The target is molybdopterin-guanine dinucleotide biosynthesis protein A from Sporocytophaga.

Target sequence: MEENIIGVVMAGGLSTRMGQDKGLLIENGQTWAENAFAKLNRLPMEVIVSINENQTLPYSDIFHPEHLITDKNIIEGPLNGILSAHSHVPSKDLFLLACDVRDMSSELLCKIYDAHISNSSEDYDYYILKNDMQEEPLIGIYKSDFLKRILFMAEKKLLVKNSLKYIMTFGRGFYIHLDESEKNDVKNFNTPGDLMASFAIL

Starting minibinder: SEIAEIIEMIAPLKKRLREARDGGYYGDSIKDLIAIIKPLIALLMEEIKNESSSDEDEDEDELTEDEWEMLEEVLQ

The two are predicted to dock like this:
């Protein structure tokens, strides 16, 4: 039963500082965005890719236009992407995956998906990974009813912070705790140092 | 209605605040919950006032006794 969930590759956000779009970086003949899309698409759900307006041309070369959505100007900062996606598909729970989580495994994504199905009768607003004491808010499922409440608060200009961690305070979370073998799956590749360390390990 | 929508926003936040307090957790989560509940209460009171003849004797810089009681009740 997959009818109320959609996968969202988070490829937008602020990549303009260094002029680099991490979603377009190539690994083994495919972009990071394509790899994230493929991983979510192994689950029984539709998948869309969330981009900024300035990314439309390069992403149209690699994704069919029906899979692309463009950010709206709802709020400053990191929340804009998820709220924009919610606005496009307001009846769907959103399964987020940031494209810079390069080494995410299909097994771990399936574990999150299964947690959502197995606990659907409970009153959880989101299902996210937890690496020891740290949440991974861009890897998880956010319920449509929860995002509707957050969108209302954003539109009324009531939110005083703009992070996913901030809005998680307003809902009830189901946490999927990572084991040691899974901790590298959730690593973000954000800086040249992160990339250099990855090459050294390989 | 707008009033019904605001009540729907407040109810789960009140539950979250009660759970955080009952679980013995303090700090930034409780502060963030109060900081969002308070302006939602203000919106609710404004909408109620607009549906009944509006009255200009309310001071924007102060909480009413009802607002204080609601905040104190939630913090207990």
């Amino acid at each position: 039963m997959e009818e109320n969930i959609i996968g969202v590759v988070m490829a937008g956000g602020l990549s303009t500082r260094m002029g680099q779009d991490k979603g377009l970086l190539i690994e083994n003949g495919q972009t990071w965005a394509e790899n994230a899309f493929a991983k979510l698409n192994r689950l029984p759900m539709e998948v869309i890719v969330s981009i900024n307006e300035n990314q439309t041309l390069p992403y149209s070369d690699i994704f069919h236009p029906e899979h692309l959505i463009t950010d709206k100007n709802i709020i400053e900062g990191p929340l804009n992407g998820i709220l924009s996606a919610h606005s496009h598909v307001p009846s769907k729970d959103l399964f987020l995956l940031a494209c810079d989580v390069r080494d995410m495994s299909s097994e771990l994504l399936c574990k999150i998906y299964d947690a959502h199905i197995s606990n659907s009768s409970e009153d959880y607003d989101y299902y996210i990974l937890k690496n020891d004491m740290q949440e991974e808010p861009l890897i998880g499922i956010y319920k449509s009813d929860f995002l509707k409440r957050i969108l209302f608060m954003a539109e009324k200009k009531l939110l005083v912070k703009n992070s996913l961690k901030y809005i998680m305070t307003f809902g009830r979370g189901f946490y999927i705790h990572l084991d040691e073998s899974e901790k590298n799956d959730v690593k973000n590749f954000n800086t040249p140092g992160d990339l250099m360390a990855s090459f050294a390990i390989l | 209605s707008e009033i019904a929508e605001i009540i729907e926003m407040i109810a789960p936040l009140k539950k979250r605040l009660r759970e955080a307090r009952d679980g013995g957790y303090y700090g930034d989560s409780i502060k963030d919950l109060i900081a969002i509940i308070k302006p939602l209460i203000a919106l609710l009171m404004e909408e109620i006032k607009n549906e009944s003849s509006s009255d200009e004797d309310e001071d924007e810089d102060e909480l009413t006794e009802d607002e204080w009681e609601m905040l104190e009740e939630v913090l207990q």

All structures and binding effects here are inferred by computation, not observed.

Q: Does mutating the binder from L to F at position 43 improve predicted binding?

A: No, it is a large regression. L43, on the binder's second helix, only grazes target L158, and with F no reliable complex emerges. The ring may be too bulky here.

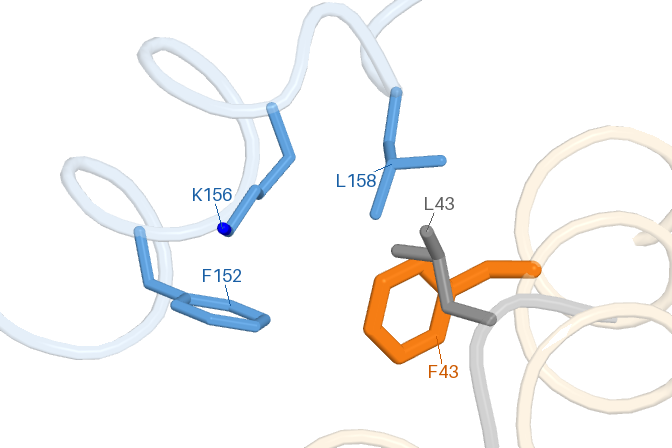
L to F at position 43 near target F152, K156 and L158, with the old side chain gray, the new one orange and target residues blue. Here and below, any dashes link polar atoms that lie close in one sampled model; the text counts only contacts that most of the models share.

Q: Would a candidate with P to Q at position 12, L to H at 33 and L to F at 40 beat the running best?

A: Probably not; it would fall far short. Q12, on the first helix, still meets target R149, and F40 adds target M153 to its L158 contact. H33 hydrogen-bonds to the target's T169 backbone but gives up leucine's packing against F170. The binder shifts, and its D32 loses target K161 and Y166. No single mutation can be blamed.

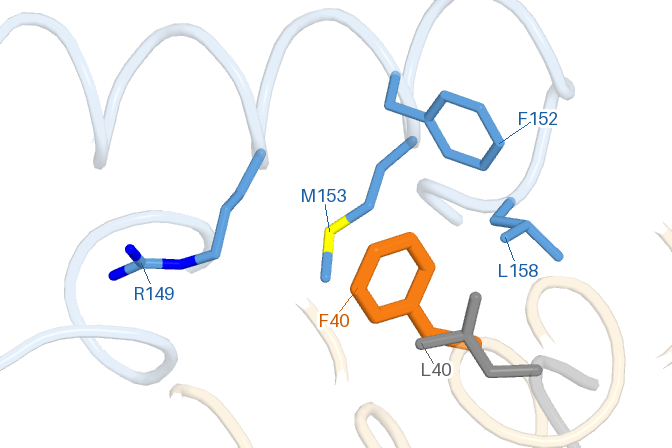
L to F at position 40, with target R149, F152, M153 and L158.

Q: How would E to A at position 2, L to N at 13 and L to F at 40 change engagement with the target?

A: Predicted engagement weakens sharply, leaving no dependable pose. Originally, E2 forms a salt bridge with target K156, L13 rests on target M153 and F170, and L40 on target L158. Removing a charge and disturbing two hydrophobic contacts may be too much at once.

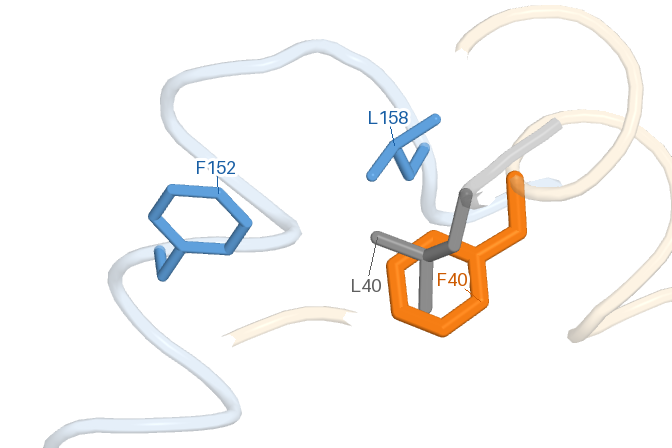
L to F at position 40, with target F152 and L158.

Q: Could I to Y at position 36 weaken the interaction?

A: Yes, it likely weakens it greatly. I36 nestles among target M153, L158 and F170, whereas the tyrosine candidate finds no convincing placement. This hydrophobic patch probably cannot accommodate a large ring with a polar tip.

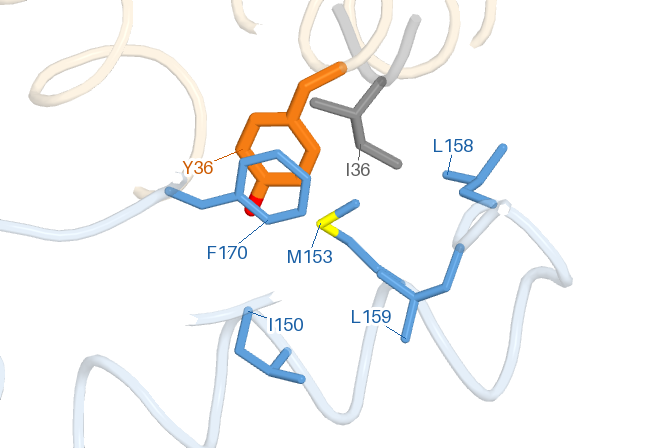
I to Y at position 36, with target I150, M153, L158, L159 and F170.

Q: What is the impact of D to L at position 32 on binding strength?

A: Predicted strength decreases. D32 forms a salt bridge with target K161 and leans on Y166. Leucine keeps Y166 and adds target T169, but can make no polar bonds, which this spot seems to favor.

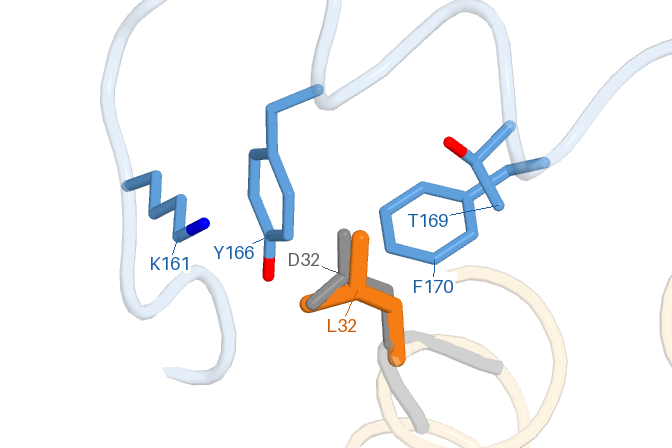
D to L at position 32, with target K161, Y166, T169 and F170.

Q: Do L to P at position 13, S to Y at 29 and D to G at 32 improve predicted binding?

A: No, they are a regression. Y29 reaches target R172, and G32 makes a backbone hydrogen bond with target T169 in place of the K161 salt bridge. P13 loses target M153 and F170, and the binder moves, breaking its E2 link to target K156. Proline and glycine both tend to destabilize helices, which may contribute.

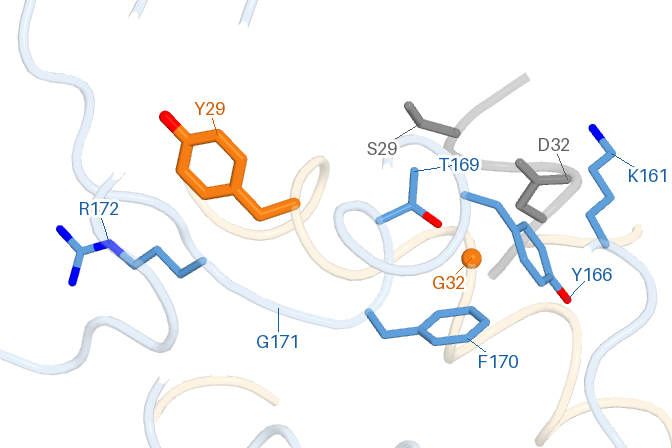
D to G at position 32 and S to Y at 29, with target K161, Y166, T169 and R172.

Q: If built, would a candidate with E to D at position 2, L to F at 43 and L to I at 63 outbind the running best?

A: Probably not; it would trail badly, with no credible pose. D2 preserves the charge that pairs with target K156, and L63 lies in a loop without lasting target contact. F43 caused a similar collapse alone, making it the likeliest culprit.

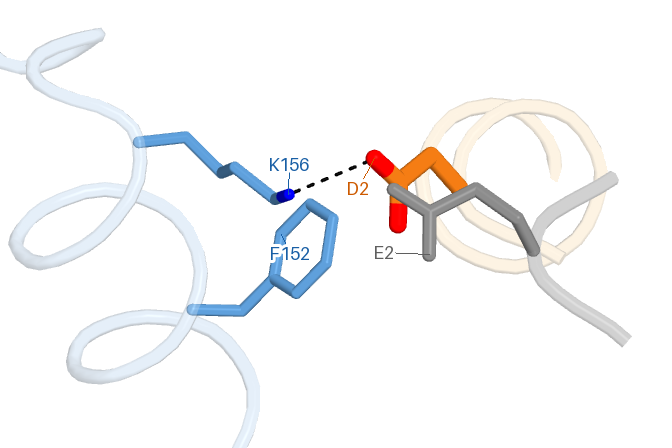
E to D at position 2, with target F152 and K156.

Q: What would E to A at position 5, M to F at 9 and L to R at 40 do to engagement?

A: They are predicted to weaken it severely, and no trustworthy complex forms. E5 only brushes target F152, but M9 lies against target R149 and F152, and L40 against L158. A rigid ring at 9 or a charge at 40 could each disrupt that packing.

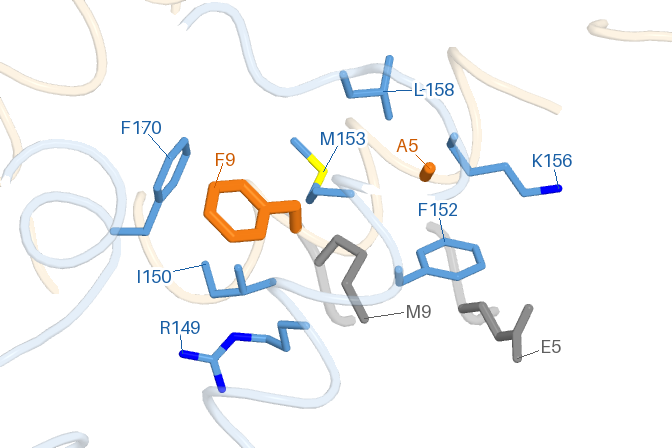
M to F at position 9 and E to A at 5, with target R149, F152 and M153 among the neighbors.

Q: Could M to Y at position 9, R to S at 16 and D to M at 32 weaken the interaction?

A: Yes, probably by a lot; the binder finds no reliable placement. R16 hydrogen-bonds to the target backbone at T169 and G171, a reach serine likely lacks. Position 32 also loses its charge, and position 9 again takes a ring, so the causes are entangled.

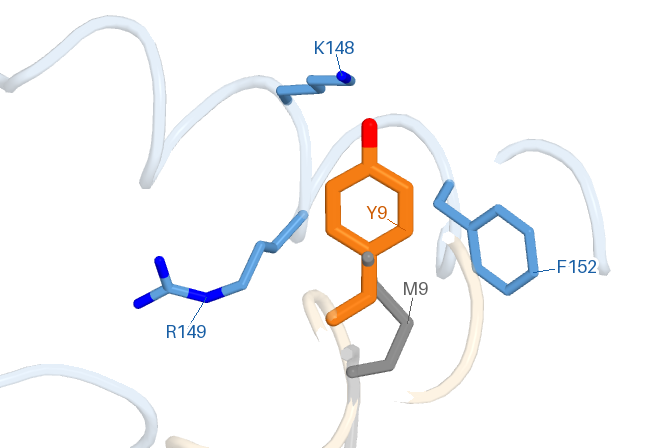
M to Y at position 9, laid onto the earlier design's pose, with target K148, R149 and F152.

Q: How does P to R at position 39 affect binding strength?

A: Predicted strength increases. P39, on the second helix, simply rests on target L158. Arginine keeps that contact, extends to target V160, and hydrogen-bonds to both the L158 backbone and Y166. Its long stem and polar tip seem suited to this mixed surface, and removing proline may steady the helix. This candidate becomes the running best.

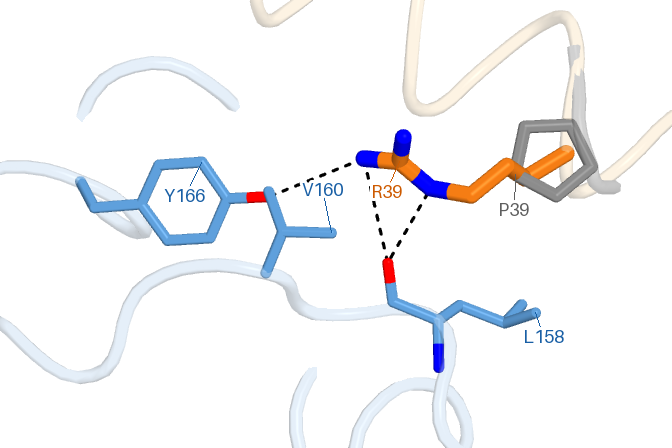
P to R at position 39, with target L158, V160 and Y166.

Q: Do E to D at position 2, M to L at 9 and P to V at 12 improve on the running best?

A: Yes, they are a predicted improvement. D2 keeps the salt bridge to target K156, V12 stays on target R149, and L9 adds target M153 to R149 and F152. Binder R16 trades its hydrogen bond to the target's G171 backbone for salt bridges with D123 and D125, while R39 loses its packing on target L158. Broader hydrophobic contact and another proline removed are plausible reasons, though credit cannot be divided. All three mutations join R39 in the running best.

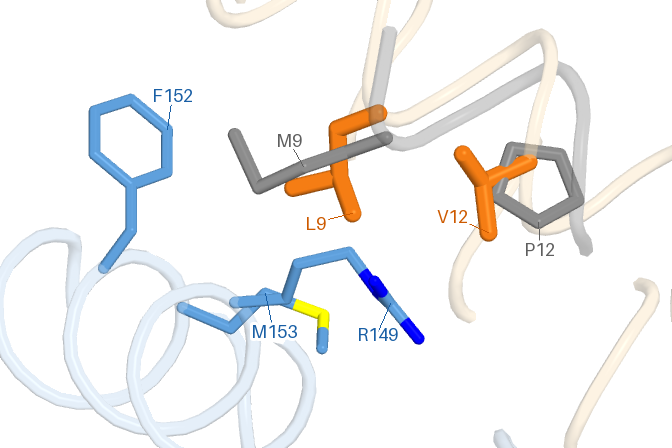
M to L at position 9 and P to V at 12, with target R149, F152 and M153.

Q: Would a candidate with E to I at position 5, D to L at 32 and L to V at 33 beat the running best?

A: Probably not; it would fall short. I5 and V33 retain their predecessors' contacts with target F152 and F170, respectively. L32 forfeits the salt bridge to target K161, and since that mutation hurt alone, it probably contributes here.

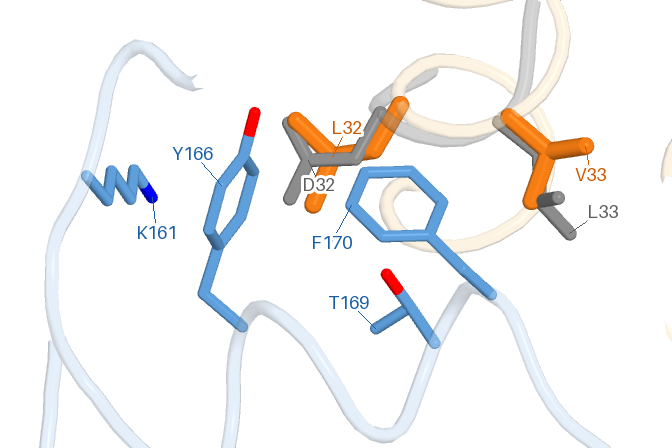
D to L at position 32 and L to V at 33, with target K161, Y166, T169 and F170.

Q: How would I to K at position 6, L to Y at 13 and I to E at 36 change engagement?

A: Predicted engagement drops steeply. I6 sits on target F152, L13 on F170, and I36 among M153, L158 and F170. The binder now adopts a different pose, where none of the replacements holds a contact. Burying two charges against hydrophobic surface is probably costly.

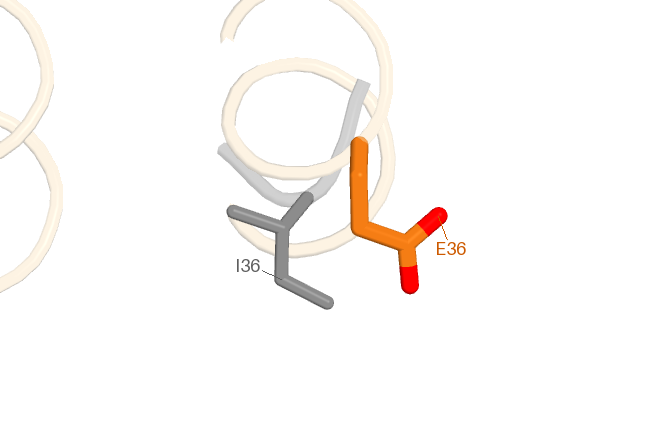
I to E at position 36, with the old binder laid onto the new pose and no target residue close enough to draw.

Q: Could D to N at position 32 weaken the interaction?

A: Unlikely; it should stay similar. Asparagine loses the salt bridge to target K161, but hydrogen-bonds to T169 and packs against Y166, T169 and F170. Set beside leucine, this suggests that polar bonding matters more here than charge itself. The running best keeps D32.

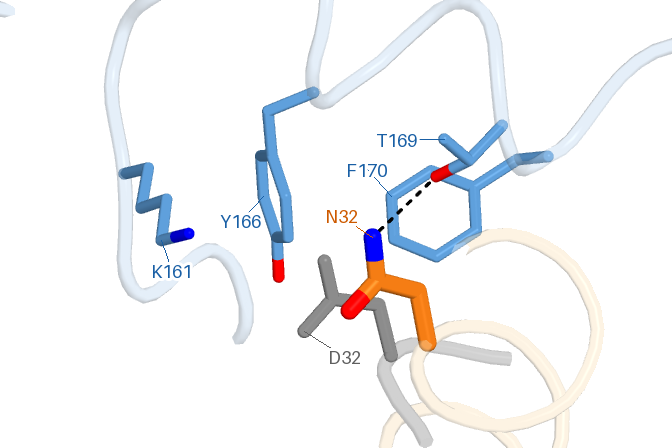
D to N at position 32, with target K161, Y166, T169 and F170.

Q: What impact does R to H at position 16 have on binding strength?

A: Predicted strength decreases. Histidine still lies against target G171 and R172, but replaces the salt bridges to D123 and D125 with a hydrogen bond to D125. That acidic pair seems to favor a long, positive side chain, despite target R149 nearby.

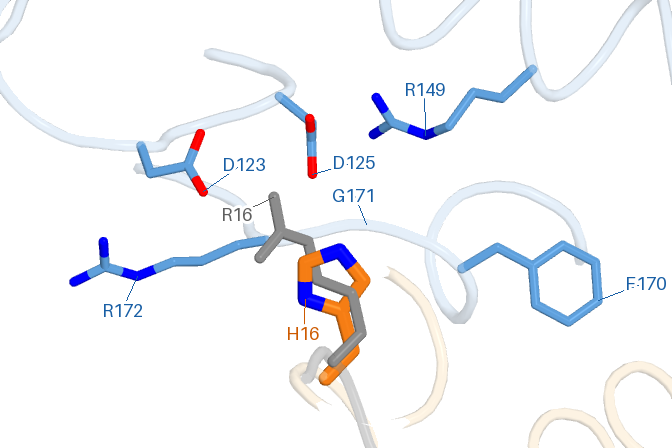
R to H at position 16, with target D123, D125, R149, G171 and R172.

Q: Does V to I at position 12 improve predicted binding?

A: No; it is neither better nor worse. Both residues rest against target R149, and the extra carbon finds no new partner. V12 stays.

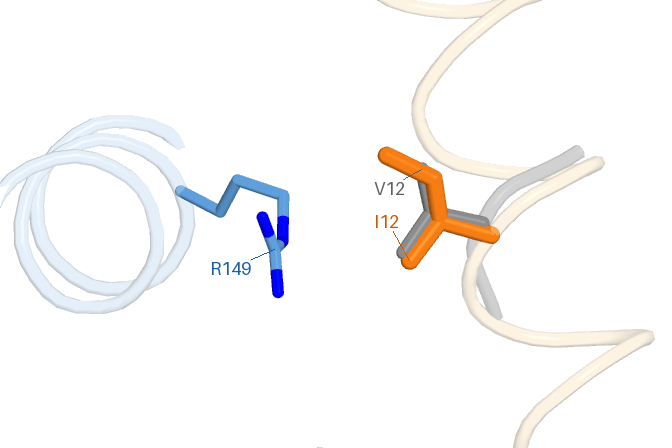
V to I at position 12, with target R149.

Q: Would a candidate with E to F at position 5, V to L at 12 and L to K at 13 outbind the running best?

A: Probably not; it would lag far behind, lacking a dependable pose. The original residues meet target F152, R149 and F170, respectively. A charge against F170 is a plausible cause, though every mutation at 13 comes with others.

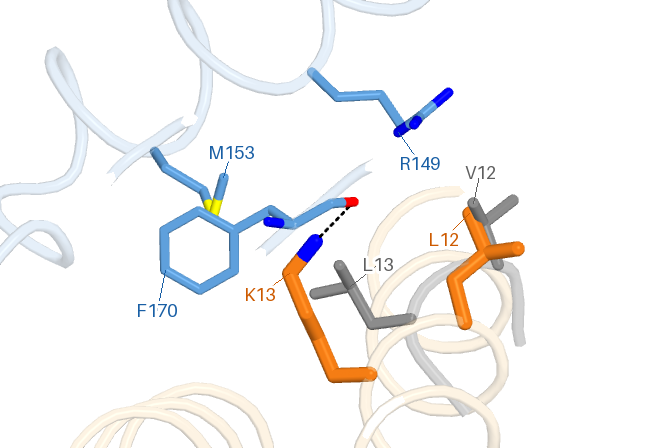
L to K at position 13 and V to L at 12, with target R149, M153 and F170.

Q: How would G to R at position 23 change engagement?

A: It leaves predicted engagement about unchanged. G23, on the first helix, has no lasting target contact, and arginine merely brings a positive charge near the target's own R172. G23 is retained.

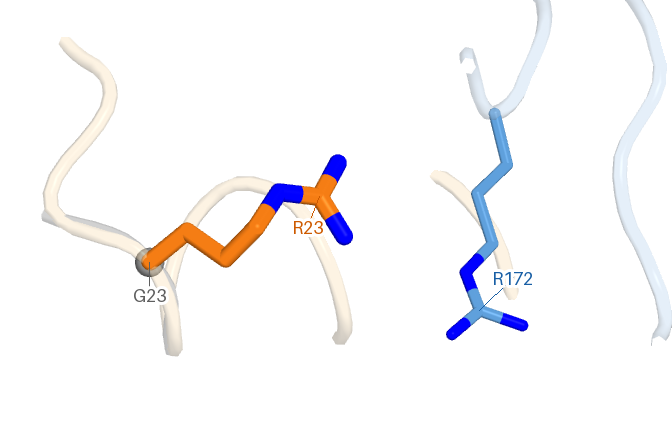
G to R at position 23, with target R172.

The overall best combines E to D at position 2, M to L at 9, P to V at 12 and P to R at 39, and is predicted to bind far better than the starting design.

Final sequence: SDIAEIIELIAVLKKRLREARDGGYYGDSIKDLIAIIKRLIALLMEEIKNESSSDEDEDEDELTEDEWEMLEEVLQ

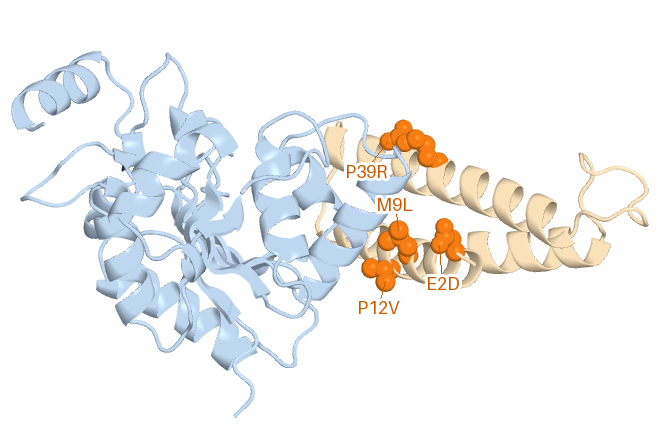
The final complex, with the target pale blue, the binder pale orange and side chains that differ from the start as orange spheres.

The predictions favor a core of aliphatic side chains: binder I6, L9, L13, L33, I36, L40 and L43, covering target F152, M153, L158 and F170. Either V or I at position 12 suits target R149.

Around that core, they favor arginine at 16 for target D123 and D125, and arginine at 39 for Y166 and the L158 backbone. Position 32 does well with D for target K161 or N for T169. Binder D2 and K15 add salt bridges to target K156 and D123.

They disfavor aromatic rings at 36 and 43, leucine at 32 and histidine at 16. Less certainly, since those mutations come in groups, they argue against rings at 9 and 40, charges in the hydrophobic core, and prolines within the binding helices.